Editing an antibody against a Streptomyces MDMPI domain

A tryptophan on a strand, beside the leucines and histidine of a short helix, marks the binding site on this MDMPI C-terminal domain-containing protein from an unclassified Streptomyces. The binder was an antibody Fv, numbered sequentially along each chain. All structures and binding effects here came from computation, not experiment.

Target: MALPAPWPHEPARIGLHAAEGESWVLDLTASGSRVLDGRPETATGLHGPASDLLLTLHGRLSADSLRIQGDRAVLENLLSWPHLD

Starting antibody: VH: QVQLVQSGAEVKKPGSSVKVSCKASGGIFSNYFISWVRQAPGQGLEWMGWILPLFKYANYAQKFQGRVIITADESSNTAYMELNSLKSEDTAVYYCAKHSNRRSSSSSGYLDGELDIWGQGTMVTVSS VL: DIVLTQTPLSLPVSLGDQASISCRSSQSLLDSNGNNRLHWYLQKPGQSPKLLIYKASNRASGVPDRFSGSGSGTDFTLKISRVEAEDLGVYFCSQVVYTEYITFGAGTKLELK

Co-folded model of the target and the binder:
């Protein structure tokens, strides 16, 4: 399993949209989390250079330079979640 | 405790390819940054690239761009480095290494670069 | 590209000596948080490199306190207060700033006189 730790909040999907054109959708659930094979639309997302997005998710970079789409509180919960560090 | 165990030594001919494996135990493999570093006999260390297994996203040193492919298989907790079009100067010990798990508190766009756990190394000899 | 220059390339010592190894960077390694992204590794004969000092001055887990790192910006020093036989090997500095690429110094071989 990718991330077996349970997500402690309401289930969410986060779109990650690289300036280079790549995208990912991170699926956060109480039964574990994973990157989806498809690219469903999401209400919440992050936009920026690919490495900046991924470094931010893994606790190596502040989100200050990224563009936030949708609910900031969902993203703050994700970025404070230590299981990605 | 995290450990990285690499595949065994290889002898290859010029023009062929090699694929070295790096199996992780302990921790959450999908969340590692795994780098590959090589060392030619009697020489220093040369970084080749890193991978994030969760996103299957790899970043390469410019020197190796186009010749190296770094991949990961989350189901087997294994990272791979494939080096193509081998030459005699590719003879080296190839290491995988895990980046430290540290949260940055800065607005810096930098990977911290600490390699805290290293594999045992894989000798690849390229000779005709 | 950032170049790391280590001096000396070879450092002969007697056991019990103090040793000092320099790493100079072509550009500042200080980030906006005040951290220097400069790390030190020891590679003992026949072994993989091991992390010794991270962010210029922090000892990695299990590293004896006879090892200390100092410096900021472009000039960094690794000191060993009393060299023991287990300290022999090649010391490398490394960095990552601005490019997300890691580079290493050429190494300093600590060896017996």

At the outset, heavy-chain CDR-H2 covered the patch around target W24, CDR-H1 lay by target H58, and CDR-H3 reached target R60 and D85. Each variant was built on and compared with the working design, the best so far.

Heavy-chain Y57F/N101Q was predicted to be very harmful. Heavy-chain Y57 had rested against target E22, W24, A50 and L54, while heavy-chain N101 only brushed target R60 and D85. The edits removed a hydroxyl and lengthened an amide, but with no reliable pose, neither could be singled out.

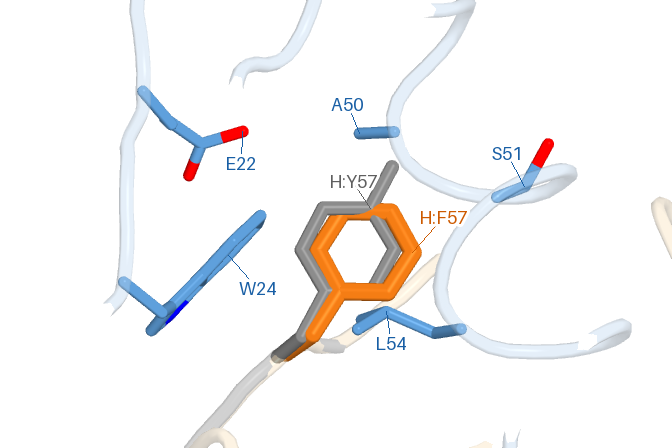
Heavy-chain Y57F, overlaid on the earlier pose near target E22, W24, A50 and L54, with the old side chain gray, the new one orange and target residues blue. The close-ups each come from a single predicted structure, whose polar contacts are dashed; a bond that most other predictions lack is treated as absent in the text.

Heavy-chain L52F/S107R gave a poorer predicted binder. The phenylalanine kept the leucine's contacts with target L54 and H58, and the arginine settled against target S62. However, heavy-chain F33 shifted from target L55 to L54, and heavy-chain L54 lost target L3. Extra bulk may have displaced neighbours.

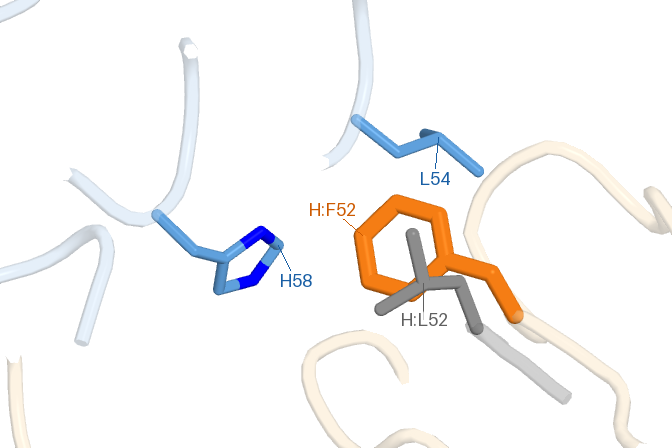
Heavy-chain L52F beside target L54 and H58.

With heavy-chain S30G/N31Y, the predicted harm was large. Heavy-chain S30 had only skimmed the target's N-terminus, but heavy-chain N31 had hydrogen-bonded to target H58 and the backbone of H83 and L84. A long aromatic side chain probably could not reproduce those bonds, though the model left the pose unresolved.

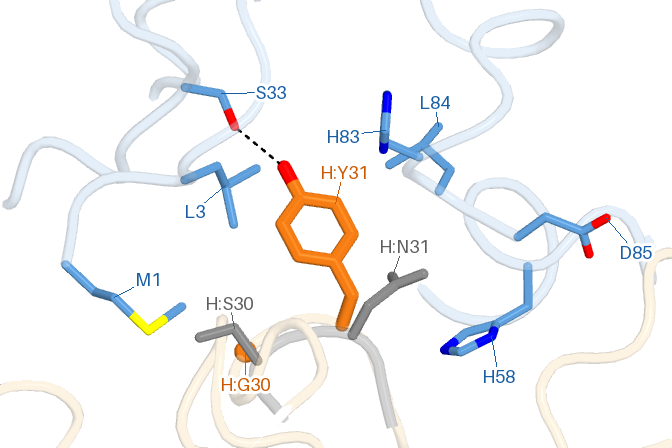
Heavy-chain S30G/N31Y near target M1, H58, H83 and L84.

Heavy-chain Y57N made a much poorer predicted binder, with no dependable placement. A small amide offers little of the flat surface that tyrosine had laid against target W24 and L54, which likely contributed.

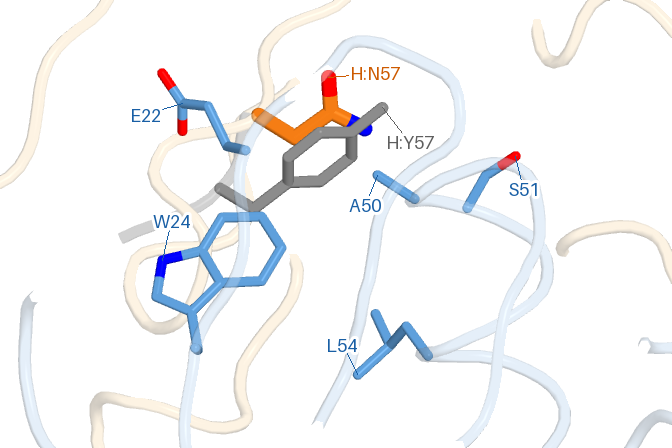
Heavy-chain Y57N with target E22, W24, A50 and L54.

Heavy-chain Y57W/R102Y was also predicted to be strongly harmful, and its pose was uncertain. Heavy-chain R102 had hardly met target R60. Tryptophan kept position 57 aromatic but may have been too large for the space by target W24, although the second edit could also have been responsible.

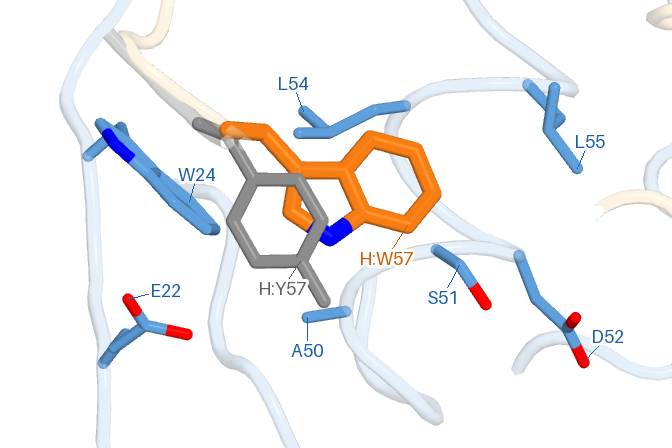
Heavy-chain Y57W, overlaid on the earlier pose near target E22, W24 and L54.

Light-chain E100N was predicted to be harmless, with no real gain either. The CDR-L3 glutamate had hydrogen-bonded to target S51, whereas asparagine only grazed target S51 and L55. That bond apparently contributed little.

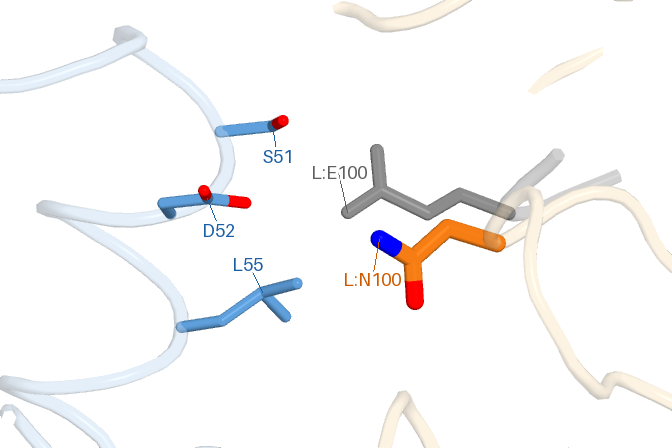
Light-chain E100N near target S51, D52 and L55.

Heavy-chain N31I produced a far poorer predicted binder that could not be placed with confidence. Isoleucine is close to asparagine in size, but its side chain cannot hydrogen-bond to target H58 or the backbone of H83 and L84. Made alone, the edit suggested that these polar contacts mattered.

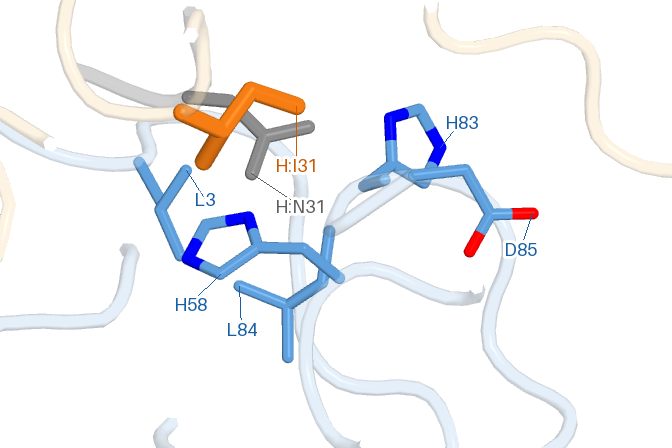
Heavy-chain N31I, overlaid on the earlier pose by target H58, H83 and L84.

For heavy-chain N31Q/S104H, the prediction was again severe harm, with no trustworthy pose. Glutamine retained the amide, but its extra carbon may have misaligned it with target H58 and the nearby backbone. The histidine, replacing a serine at the fringe of target R60, could not be ruled out as a cause.

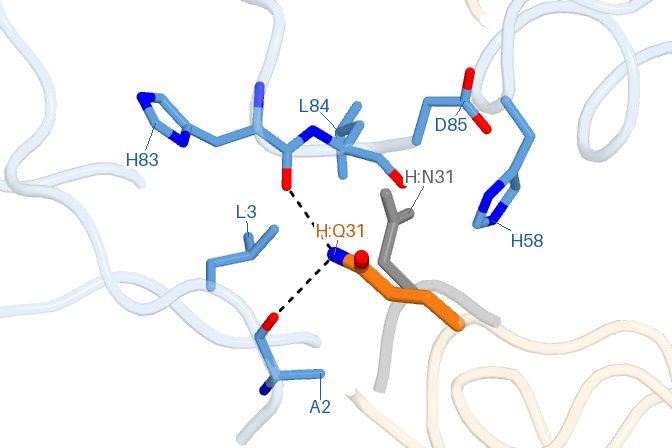
Heavy-chain N31Q near target H58, H83 and L84.

Heavy-chain F33K/R103Q was a much poorer predicted binder and yielded no convincing complex. Heavy-chain F33 had lain against target L55, H58 and R60, where lysine would bring one positive charge near another. Heavy-chain R103 had bonded to the backbone of target L79 and formed a salt bridge with target D85, which neutral glutamine cannot do. Either change might account for the result.

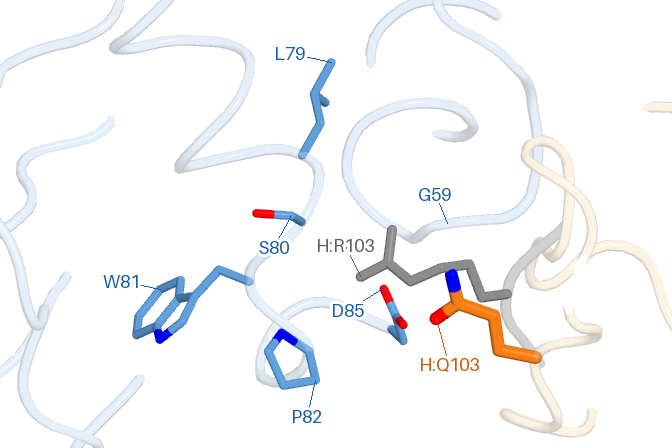
Heavy-chain R103Q, overlaid on the earlier pose near target L79 and D85.

Heavy-chain L111Y with light-chain T99P was predicted to be helpful, and the pair joined the working design. The tyrosine gave up the leucine's contact with target L55 without a stable replacement, and the proline only brushed target S51 and L55. Elsewhere, heavy-chain H99 gained a hydrogen bond to target R60, and light-chain Y98 bonded to and leaned on target D52. The benefit may have come indirectly, through reshaped loops.

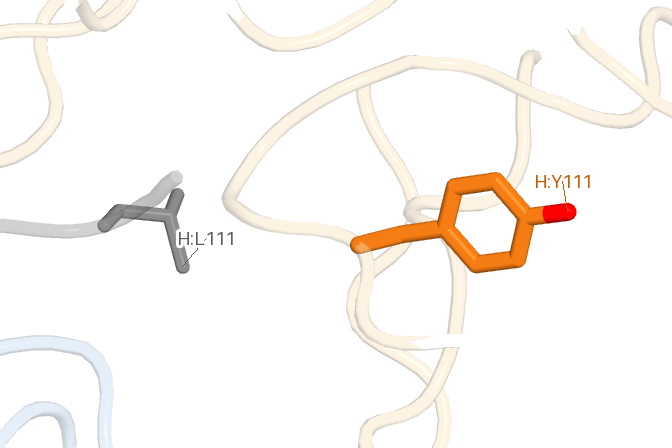
Heavy-chain L111Y, with the old binder overlaid on the new pose and no target residue close enough to show.

Heavy-chain F33L gave a better predicted binder and was kept. Where phenylalanine had touched target L55, H58 and R60, leucine retained only R60, and heavy-chain H99 lost its new bond. In exchange, heavy-chain W50 reached target L55, heavy-chain N31 regained packing against target L84, and heavy-chain Y111 formed a backbone hydrogen bond with target G59. A smaller, still nonpolar side chain seemingly let its neighbours settle closer.

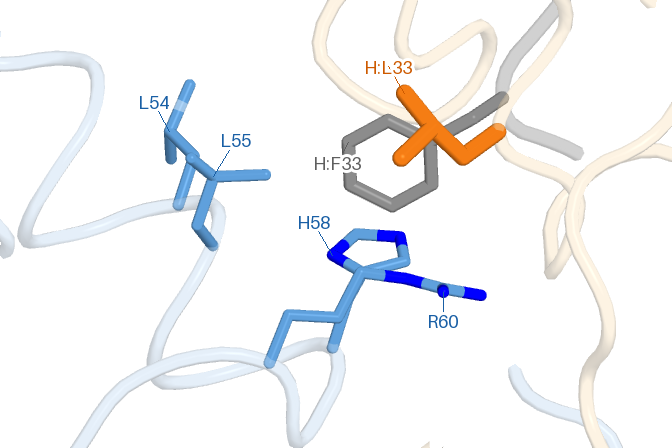
Heavy-chain F33L among target L54, L55, H58 and R60.

Heavy-chain I28Y/N101F was predicted to be very harmful. The tyrosine lost the isoleucine's hold on target P4, while the phenylalanine pressed against target D85, a poor partner for a nonpolar ring. Heavy-chain Y110 lost target R60, and heavy-chain Y111 lost its bonds to target G59 and D85, suggesting a disturbed CDR-H3.

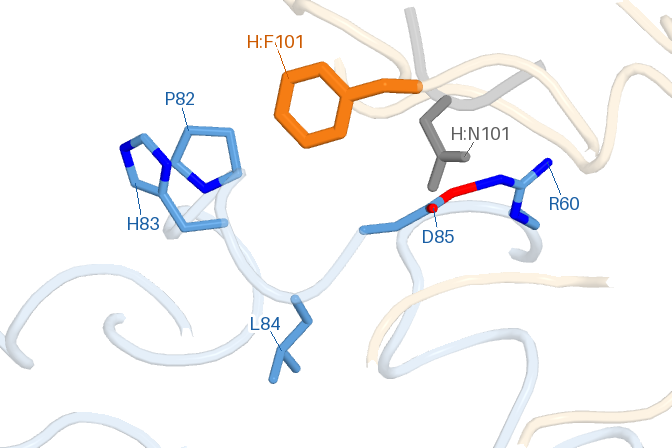
Heavy-chain N101F near target R60, L84 and D85.

Heavy-chain L52I with light-chain P99S made a poorer predicted binder. Isoleucine still met target L54 and H58, but serine lost the proline's slight contact with target S51, and light-chain Y98 stopped packing against target D52. Proline may have steadied CDR-L3, though the isoleucine's different branching could also have mattered.

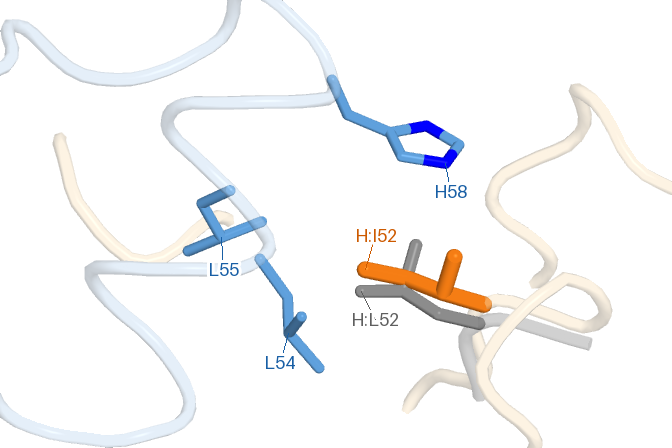
Heavy-chain L52I beside target L54, L55 and H58.

Heavy-chain Y57N, tried on the updated working design, was once more predicted to be highly harmful. No reliable pose emerged, so the intervening edits had evidently not made up for losing the ring against target W24 and L54.

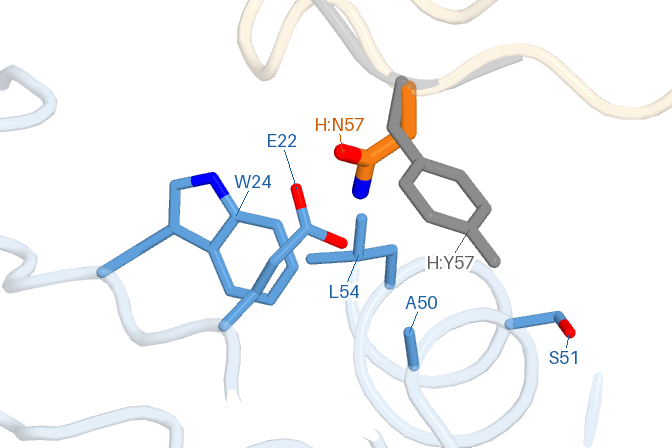
Heavy-chain Y57N, overlaid on the earlier pose near target W24, A50 and L54.

Predicted harm also followed heavy-chain S30D/Y110N. The aspartate lost the serine's hydrogen bond to the backbone of target A2. Heavy-chain Y110 had spanned target G59, R60, L61 and S62, whereas asparagine scarcely reached the first two, and heavy-chain Y111 lost its bonds too. Reduced coverage of this loop was a plausible cause, though not an isolated one.

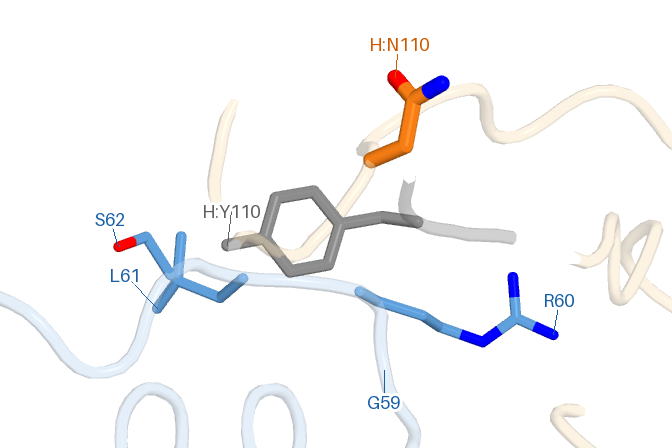
Heavy-chain Y110N along target G59, R60, L61 and S62.

Heavy-chain Y32L/D112H was a better predicted binder and became the working design. Neither new residue held a lasting target contact. A faint touch on target H58 and a backbone hydrogen bond to target R60 disappeared, as did the bond from heavy-chain Y111 to target D85. The contacts did not explain the gain.

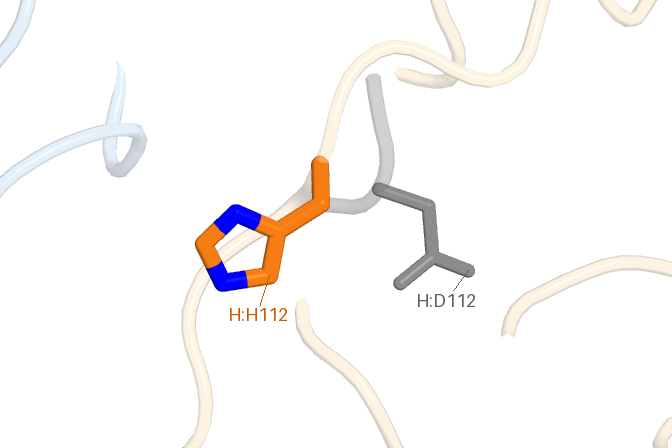
Heavy-chain D112H, with no target residue close enough to show.

Heavy-chain F55E was predicted to be severely harmful, leaving the pose undetermined. The phenylalanine had nestled among target L16, W24, V35, L54, L57 and H58, with its backbone bonded to W24. Burying a charge in this largely nonpolar pocket would be costly, the likely explanation.

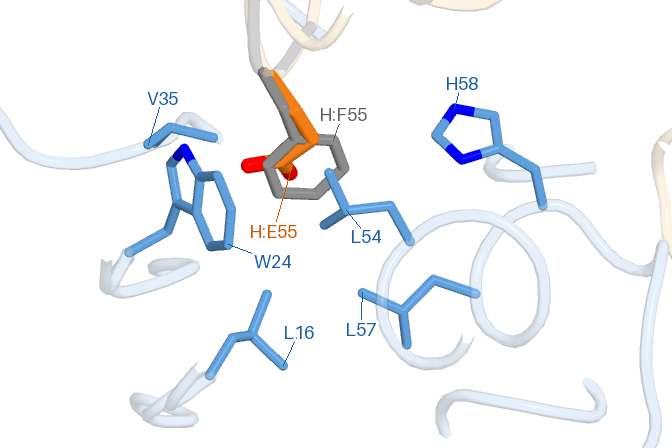
Heavy-chain F55E, overlaid on the earlier pose among target L16, W24, V35, L54, L57 and H58.

The best design overall carried heavy-chain Y32L/F33L/L111Y/D112H and light-chain T99P. It was a far better predicted binder than the start, with a confidently modelled interface.

Final antibody: VH: QVQLVQSGAEVKKPGSSVKVSCKASGGIFSNLLISWVRQAPGQGLEWMGWILPLFKYANYAQKFQGRVIITADESSNTAYMELNSLKSEDTAVYYCAKHSNRRSSSSSGYYHGELDIWGQGTMVTVSS VL: DIVLTQTPLSLPVSLGDQASISCRSSQSLLDSNGNNRLHWYLQKPGQSPKLLIYKASNRASGVPDRFSGSGSGTDFTLKISRVEAEDLGVYFCSQVVYPEYITFGAGTKLELK

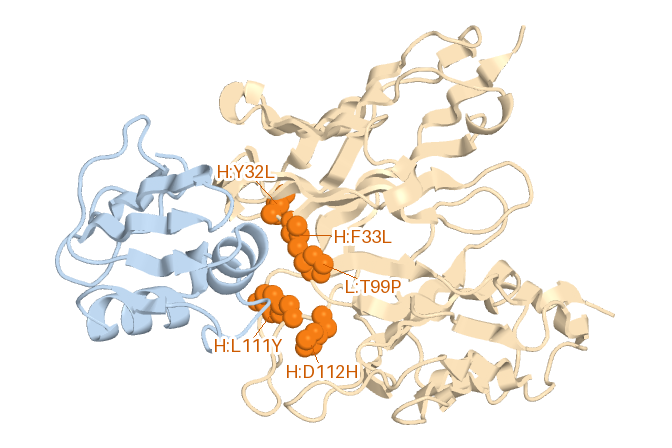
The final complex, with the target pale blue, the binder pale orange and changed side chains as orange spheres.

For this target, the predictions favored nonpolar and aromatic cover around W24 and L54: heavy-chain F55 in the pocket, Y57 alongside and L52 against the helix. They also favored the short amide of heavy-chain N31 by the target H83 backbone, and leucine over phenylalanine at heavy-chain 33. Evidence from paired edits, and so less certain, supported heavy-chain I28 on target P4, heavy-chain Y110 along the target R60 loop, the positive heavy-chain R103 opposite target D85, and light-chain P99 beside the Y98 that met target D52.

The predictions argued against a charge at heavy-chain 55, a small polar residue at 57, a nonpolar one at 31 and, more tentatively, added bulk at 52 or 101. Light-chain 100 tolerated a change, and the gains came from edits around the main anchors that left those residues in place.